# An antibody Fv against an archaeal sulfur carrier protein

The starting design was an antibody Fv placed against the sulfur carrier subunit of an archaeal molybdopterin synthase. All structures and binding effects described here were computed, not measured.

Target sequence: MPLNSVLMQVKVLAFGPLAEEMGGREHIVEVPPSTSIRFLLEELGVDGWISQGLVISVNGEKVDGDEPLSEGDEVALLPPVSGG

Starting design: VH: EVQLVESGGGLVQPGGSLRLSCAASGFTFSASNMNWVRQAPGKGLEWVGEIRSKGNGGTTHYAESVKGRFTISRDDSKNSLYLQMNSLKTEDTAVYYCARLLPVRITTTDEELVVSPWGQGTTVTVSS VL: DIVMTQTPLSLSVTPGQPASISCKSSQSLLGFIQITYLNWVLQKPGQSPQRLIYEVSNRDSGVPDRFSGSGSGTDFTLKISRVEAEDVGVYYCMQTLELPTFGQGTKLEIK

Predicted structure:
Amino acid sequence: MPLNSVLMQVKVLAFGPLAEEMGGREHIVEVPPSTSIRFLLEELGVDGWISQGLVISVNGEKVDGDEPLSEGDEVALLPPVSGG
Amino acid sequence: EVQLVESGGGLVQPGGSLRLSCAASGFTFSASNMNWVRQAPGKGLEWVGEIRSKGNGGTTHYAESVKGRFTISRDDSKNSLYLQMNSLKTEDTAVYYCARLLPVRITTTDEELVVSPWGQGTTVTVSS
Amino acid sequence: DIVMTQTPLSLSVTPGQPASISCKSSQSLLGFIQITYLNWVLQKPGQSPQRLIYEVSNRDSGVPDRFSGSGSGTDFTLKISRVEAEDVGVYYCMQTLELPTFGQGTKLEIK
Repeated sequence: MPLNSVLMQVKVLAFGPLAEEMGGREHIVEVPPSTSIRFLLEELGVDGWISQGLVISVNGEKVDGDEPLSEGDEVALLPPVSGG
Repeated sequence: EVQLVESGGGLVQPGGSLRLSCAASGFTFSASNMNWVRQAPGKGLEWVGEIRSKGNGGTTHYAESVKGRFTISRDDSKNSLYLQMNSLKTEDTAVYYCARLLPVRITTTDEELVVSPWGQGTTVTVSS
Repeated sequence: DIVMTQTPLSLSVTPGQPASISCKSSQSLLGFIQITYLNWVLQKPGQSPQRLIYEVSNRDSGVPDRFSGSGSGTDFTLKISRVEAEDVGVYYCMQTLELPTFGQGTKLEIK
């Protein structure tokens, strides 16, 4: 039984090929408090994108590391753009 | 129209090798994690392995029963999935299916329904 | 590996009567994001498998509403409220919490 049994709700926004991989653009999920971005992506099965240059934004702000999430956070997953 | 079409099955002796192909159409293959599933004659379904999309790291995972003998690869330019089977055993005799087994982890979405296609299968018989 | 155990392995049902198939997993299928990764797959005679239900209770597009899934943790049930001739085949539960594994299958026949 985890010590943090109260769940929080976060929204995951998937873009481009990641939306196709995840079966949709918008995902609302419930996670334990202080769930990290990496842990969330691992559960969603898309953590392999991180080493391929995935850009992660929380509430419109780019994040560079593995940070804990908060209730109501919007997590945008922006795969690398193709060369152009 | 979403389609997966396997080919390359046949009769092979124990210890032999065979390469299966799966041609995909009607969906974005390059954004898909792909799987092989097999079914021995008169038996149930058994997962063989997966390959993740290249964007998702391109990594492969295998059932313990085939690890070290089977290799999954993909060619996104040809929308094709492959299974190289080496050191074949009689217990590898089965119909082999390629499939997209999408993990649906969502309570809501603003997109269309996720499609989970399976091919028609190709038969591999390993017999002396 | 997560072991999936189905009961019964075979059942024969009079058309119009209900059917119920049980699936038990060797460990909880509840993920950290509160999704339970339990699926039901049907293989009709002479056909390839097709998914019926994902995340315990969500029907895939085109699956009749007489099919319903329920359960949590390690115990799951697929019910068909009124069996029709087109429902014959082998039903498998499948977990996707980790490397996928299937139950043994339940063959549904019409009396």

Residues are numbered sequentially along each chain, and binder residues are marked VH or VL. At the start, VH Thr28, Ser53 and Asn56 made hydrogen bonds to the target helix carrying Glu20 and Glu21, while CDR-H3 reached target Arg25 and His27. In CDR-L1, VL Phe32 and Ile33 covered a largely hydrophobic patch, and VL Tyr37 hydrogen-bonded to target Glu43.

## CDR-L1 beside the target strand

With VL p.Gln34Tyr, predicted binding was essentially unchanged from the starting design. Glutamine had rested against target Leu7 and Glu30, whereas tyrosine kept only Leu7. New contacts elsewhere, including a hydrogen bond from VH Arg100 to the backbone of target Glu20, brought no net benefit, and the start remained the working design.

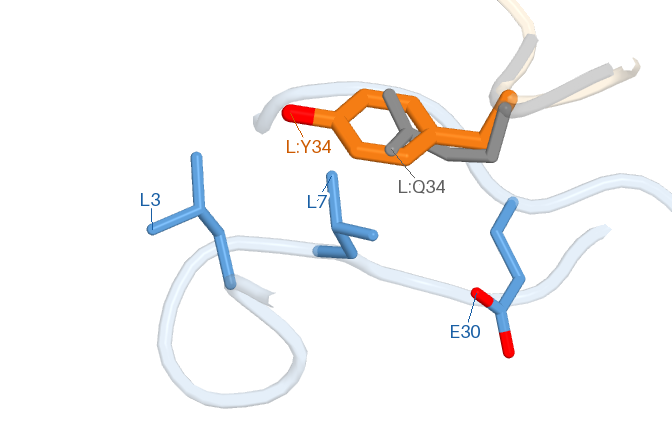
VL p.Gln34Tyr, with the old side chain in gray, the new one in orange, and target Leu3, Leu7 and Glu30 in blue. Throughout, dashed lines are the polar contacts of just the one model drawn; the discussion ignores those that don't recur across predictions.

## The heavy-chain loops

With VH p.Arg105Gly, the binder was expected to hold the target more tightly. Arginine had made no lasting contact, and glycine only grazed target His27. Elsewhere, VH Asp110 gained a salt bridge to target Arg25, VH Leu113 met target Gly23, and VH Arg100 bonded to the backbone of target Glu20, although VH Asn56 lost its packing on target Glu21. Removing a bulky, unengaged side chain may have let CDR-H3 settle against the target. The edit was carried forward.

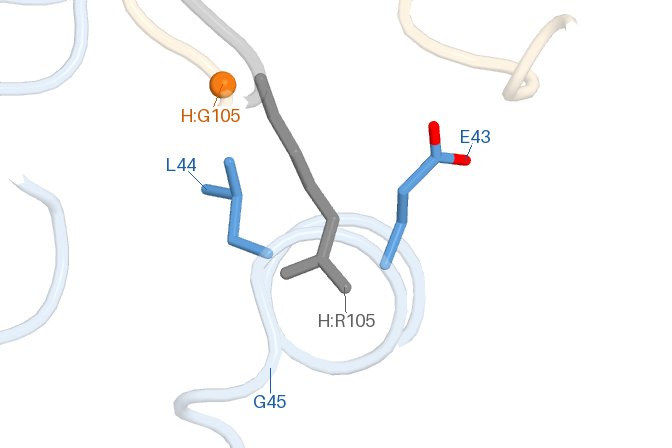
VH p.Arg105Gly with target Glu43, Leu44 and Gly45.

For the binder carrying VH p.Arg52Lys + VH p.Pro103Lys, modelled association was favored over the working design. VH position 52 gave up its salt bridge to target Asp47 and only brushed target Gly45. VH Lys103 lay against target Leu44, where proline had made no steady contact, and VH Asn33 gained a hydrogen bond to target Glu21. Replacing the rigid proline may have freed the loop, but this design did not separate the two edits. Both were kept.

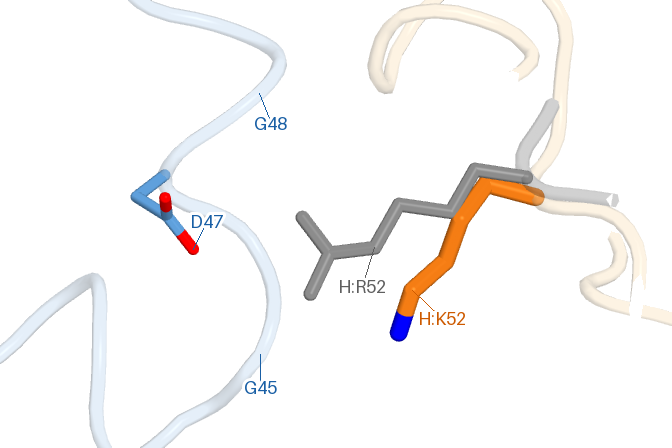
VH p.Arg52Lys with target Gly45, Asp47 and Gly48.

Predicted affinity for VH p.Ala31Ser showed no real departure from the working design. Serine sat against target Pro17 and Glu20 just as alanine had, and its hydroxyl added no hydrogen bond to the target. VH Thr28 and Thr107 lost contacts at no evident cost. Alanine stayed.

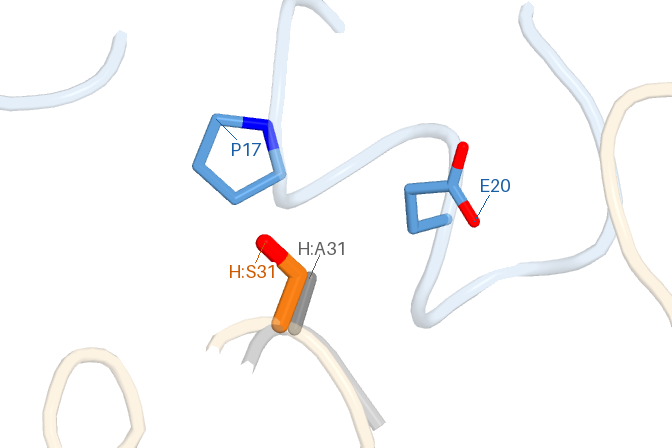
VH p.Ala31Ser with target Pro17 and Glu20.

VH p.Val104Tyr left computed binding about level with the working design. Valine had touched target Met22; tyrosine also reached target His27 and Leu44 and hydrogen-bonded to the latter's backbone. However, VH Lys103 and Thr107 lost their packing on those same two residues, so the ring may simply have taken over its neighbors' work. The edit was not kept.

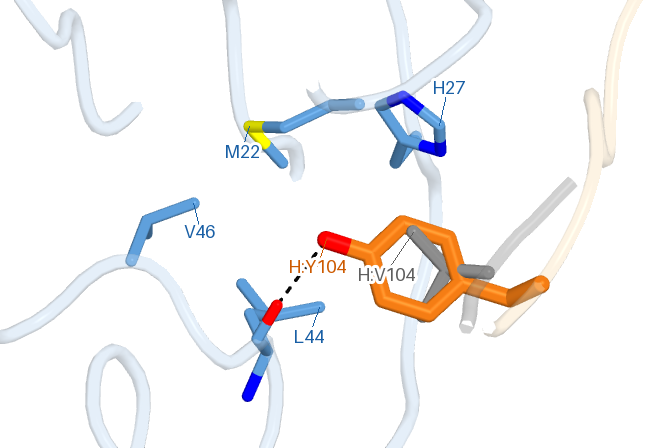
VH p.Val104Tyr with target Met22, His27, Leu44 and Val46.

With VH p.Val104Ile, the binder was expected to bind much as before. Isoleucine exchanged valine's contact with target Met22 for contacts with target His27 and Leu44. This partly hydrophobic surface seemed to accept several side-chain sizes without rewarding extra bulk, and valine remained.

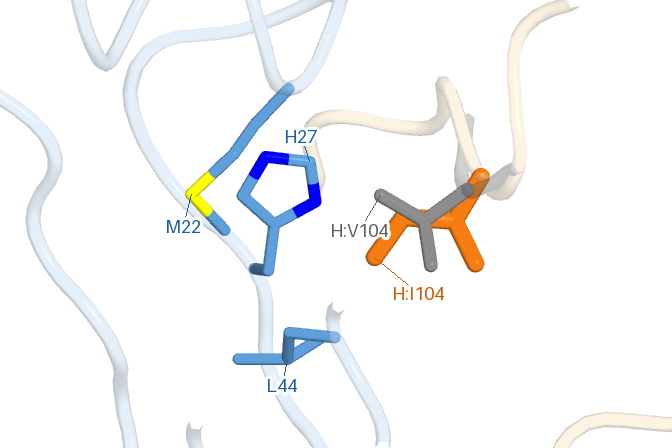
VH p.Val104Ile with target Met22, His27 and Leu44.

For the binder carrying VH p.Ile106Ser, predicted association was stronger than for the working design. Isoleucine had lain over target Gly23 and Gly24. Serine made a backbone-to-backbone hydrogen bond with target Gly23 and also bonded to the backbone of target Glu26, which VH Thr107 released. VH Lys103 traded its packing on target Leu44 for a hydrogen bond to the backbone of target Glu43, and the VL Ile33 backbone also bonded to that glutamate. A glycine-rich loop exposes its peptide groups, which probably suited a small polar partner. Serine entered the working design.

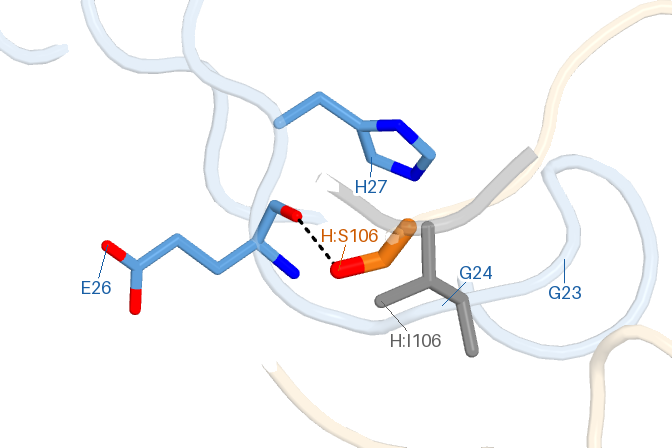
VH p.Ile106Ser with target Gly23, Gly24, Glu26 and His27.

On this new background, VH p.Ala31Ser gave about the same computed affinity as the working design. Both side chains again met target Pro17 and Glu20, suggesting that either small residue fitted. Alanine was retained.

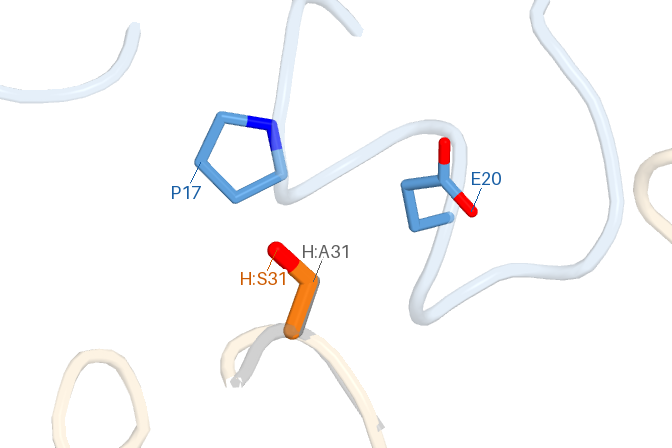
VH p.Ala31Ser beside target Pro17 and Glu20.

## Around the target's acidic helices

VL p.Phe32Arg weakened predicted binding relative to the working design. Phenylalanine had covered target Pro32, Thr35, Phe39 and Glu43. Arginine formed salt bridges with target Glu42 and Glu43 but let go of target Pro32 and Thr35. Surface salt bridges compete with water, and these apparently did not repay the lost aromatic packing. The edit was dropped.

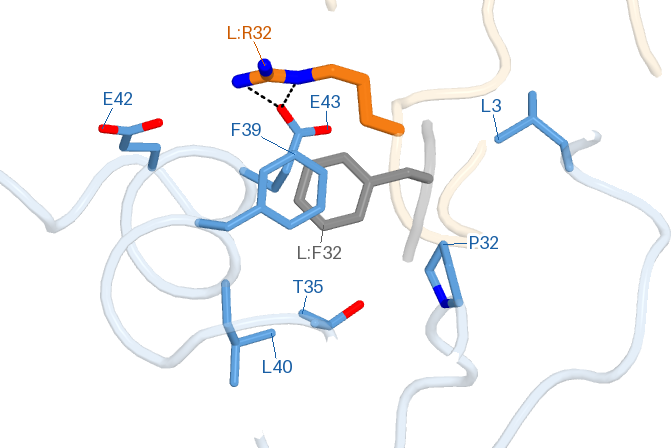
VL p.Phe32Arg with target Pro32, Thr35, Phe39, Glu42 and Glu43.

With VH p.Asn56Tyr + VH p.Glu112Asp, the binder was expected to hold the target less tightly. VH Asn56 had hydrogen-bonded to target Glu21 and to the backbone of target Gly45, Gly48 and Trp49. Tyrosine replaced this network with packing along target Gly45 to Trp49 and a hydrogen bond to target Asp47. VH Asp112 formed a salt bridge with target Arg25, which glutamate had scarcely reached. The lost asparagine network seemed the likelier cause, though neither edit was tested alone. Neither was kept.

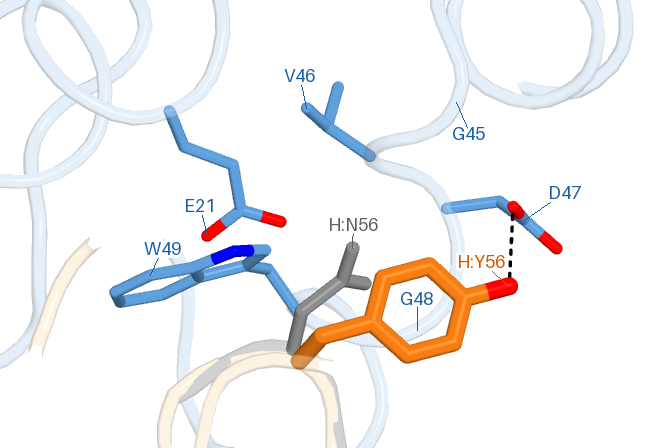
VH p.Asn56Tyr with target Glu21 and the stretch from Gly45 to Trp49.

For the binder carrying VH p.Ala31Asn + VL p.Ile33Tyr, modelled association was strongly disfavored relative to the working design. VH Asn31 kept alanine's contacts with target Pro17 and Glu20. VL Ile33 had nestled among target Val29, Val31, Leu40, Glu43 and Leu44, with a backbone-to-backbone hydrogen bond to target Glu30. Tyrosine shifted toward target Pro32, Thr35 and Phe39, losing that bond along with target Val29 and Leu44. The ring may have been too large for the isoleucine site, although the VH edit could also have contributed. Both were discarded.

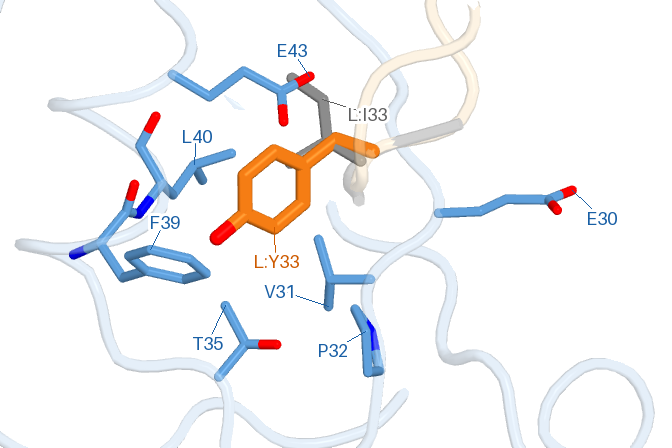
VL p.Ile33Tyr with target Glu30, Val31, Pro32, Phe39, Leu40 and Glu43.

Predicted affinity for VH p.Leu102Ile + VL p.Tyr37Leu fell far below that of the working design. VH Leu102 had touched target Gly23, and VL Tyr37 had both packed against and hydrogen-bonded to target Glu43. Neither replacement held a steady contact, and VH Lys103 and Val104 lost theirs too. Leucine lacks tyrosine's reach and hydroxyl, while isoleucine branches nearer the backbone and may have disturbed CDR-H3. Either edit could have been responsible, and both were set aside.

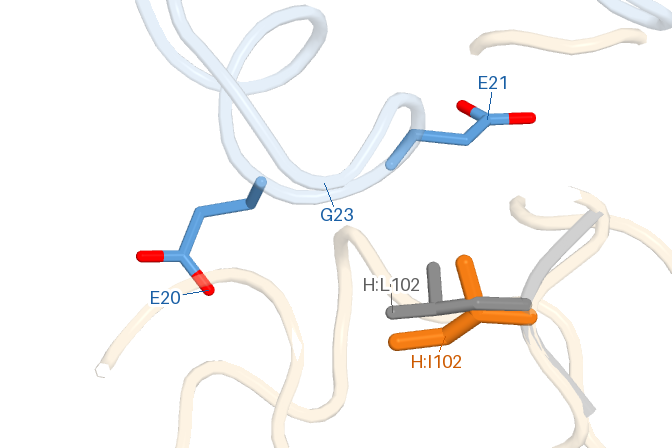
VH p.Leu102Ile with target Glu20, Glu21 and Gly23.

After VL p.Phe32Val + VL p.Tyr37Arg, computed binding deteriorated relative to the working design. The smaller valine kept target Pro32 and Phe39 but lost target Thr35 and Glu43. Arginine, despite its complementary charge, only skimmed target Glu43 and did not replace tyrosine's hydrogen bond. A looser hold on that glutamate was a plausible cause, with the share of each edit unresolved. Both aromatic residues stayed.

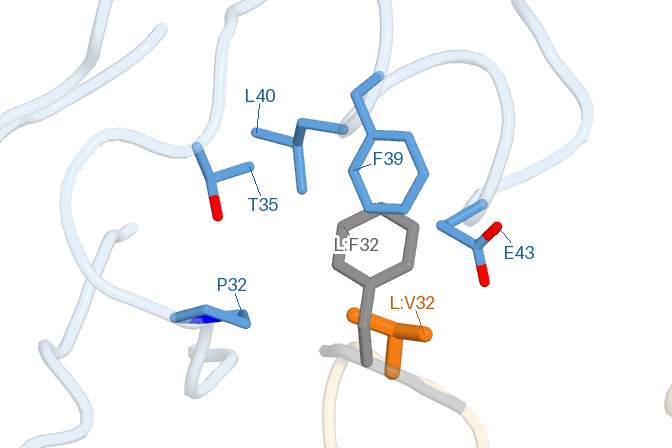
VL p.Phe32Val with target Pro32, Thr35, Phe39, Leu40 and Glu43.

## CDR-H3 and CDR-H1 at the helices

With VH p.Lys103Tyr, the binder was expected to bind far more weakly. Lysine had hydrogen-bonded to the backbone of target Glu43, whereas tyrosine found no stable contact. VH Ser106 also lost its bond to target Gly23, and VL Ile33 lost its packing on target Leu40 and its bond to target Glu43. Lysine's flexible, positively charged side chain probably suited the end of this acidic helix better than a rigid ring did. Lysine was retained.

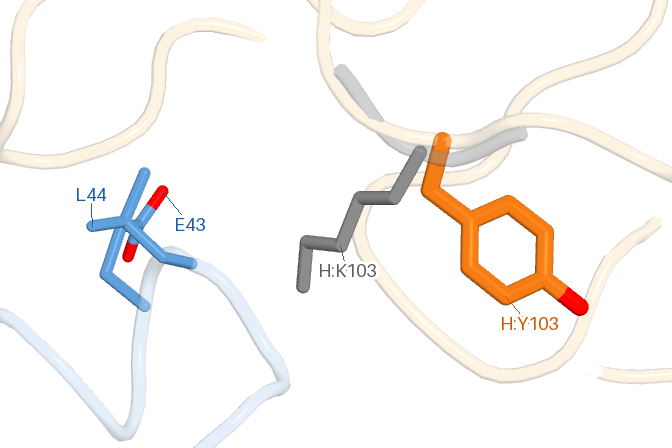
VH p.Lys103Tyr with target Glu43 and Leu44.

For the binder carrying VH p.Ala31Tyr + VH p.Lys103Ile, predicted association was much poorer than for the working design. VH Tyr31 still met target Pro17 and Glu20, but nearby VH Thr28 and Asn33 lost contacts with target Glu20 and Glu21, respectively. VH Ile103, whose side chain cannot donate a hydrogen bond, lost the link to target Glu43. This was consistent with a need for the lysine, though crowding in CDR-H1 may have added to the loss. Neither edit was carried forward.

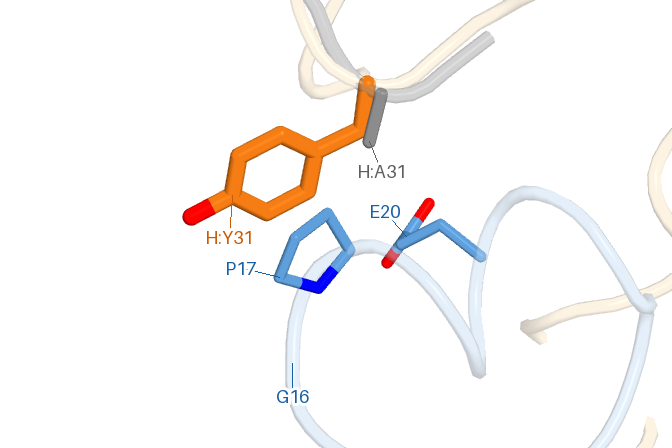
VH p.Ala31Tyr with target Gly16, Pro17 and Glu20.

## The whole interface

The best design of the series carried VH p.Arg52Lys + VH p.Pro103Lys + VH p.Arg105Gly + VH p.Ile106Ser. Its predicted binding was far better than that of the start, and its interface was modelled with confidence.

Final design: VH: EVQLVESGGGLVQPGGSLRLSCAASGFTFSASNMNWVRQAPGKGLEWVGEIKSKGNGGTTHYAESVKGRFTISRDDSKNSLYLQMNSLKTEDTAVYYCARLLKVGSTTTDEELVVSPWGQGTTVTVSS VL: DIVMTQTPLSLSVTPGQPASISCKSSQSLLGFIQITYLNWVLQKPGQSPQRLIYEVSNRDSGVPDRFSGSGSGTDFTLKISRVEAEDVGVYYCMQTLELPTFGQGTKLEIK

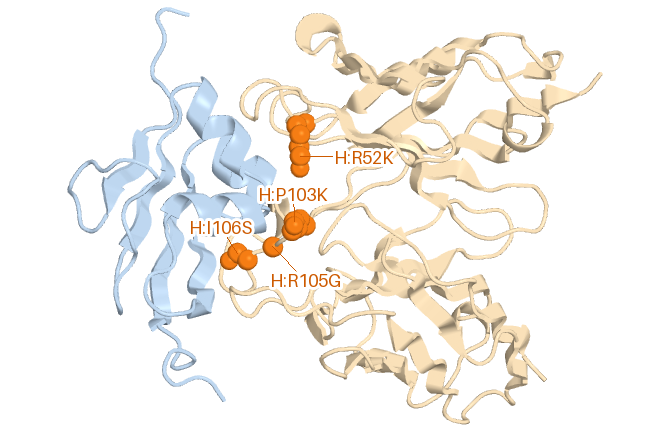
The final complex, with the target in pale blue, the binder in pale orange, and side chains that differ from the start as orange spheres.

On the light chain, the predictions favored aromatic VL Phe32 and branched, aliphatic VL Ile33 over the target's hydrophobic patch, with VL Tyr37 bonding to target Glu43. In CDR-H3 they favored VH Lys103 and Ser106 for hydrogen bonds to the target backbone, and glycine between them at VH position 105. VH Leu102, Val104 and Leu113 supplied packing, and VH Asp110 paired with target Arg25. The compact polar side chains of VH Asn33, Ser53 and Asn56 surrounded target Glu21.

Serine at VH position 31, larger residues at VH position 104 and tyrosine at VL position 34 were tolerated without predicted gain. The clearest things to avoid were tyrosine at VH position 103 and arginine at VL position 32. Replacing VH Asn56, VH Leu102, VL Ile33 or VL Tyr37, or placing asparagine or tyrosine at VH position 31, was disfavored too, though tested only in paired edits. Acidic as this site is, the predictions favored fitted packing and hydrogen bonds to its backbone over simply adding salt bridges.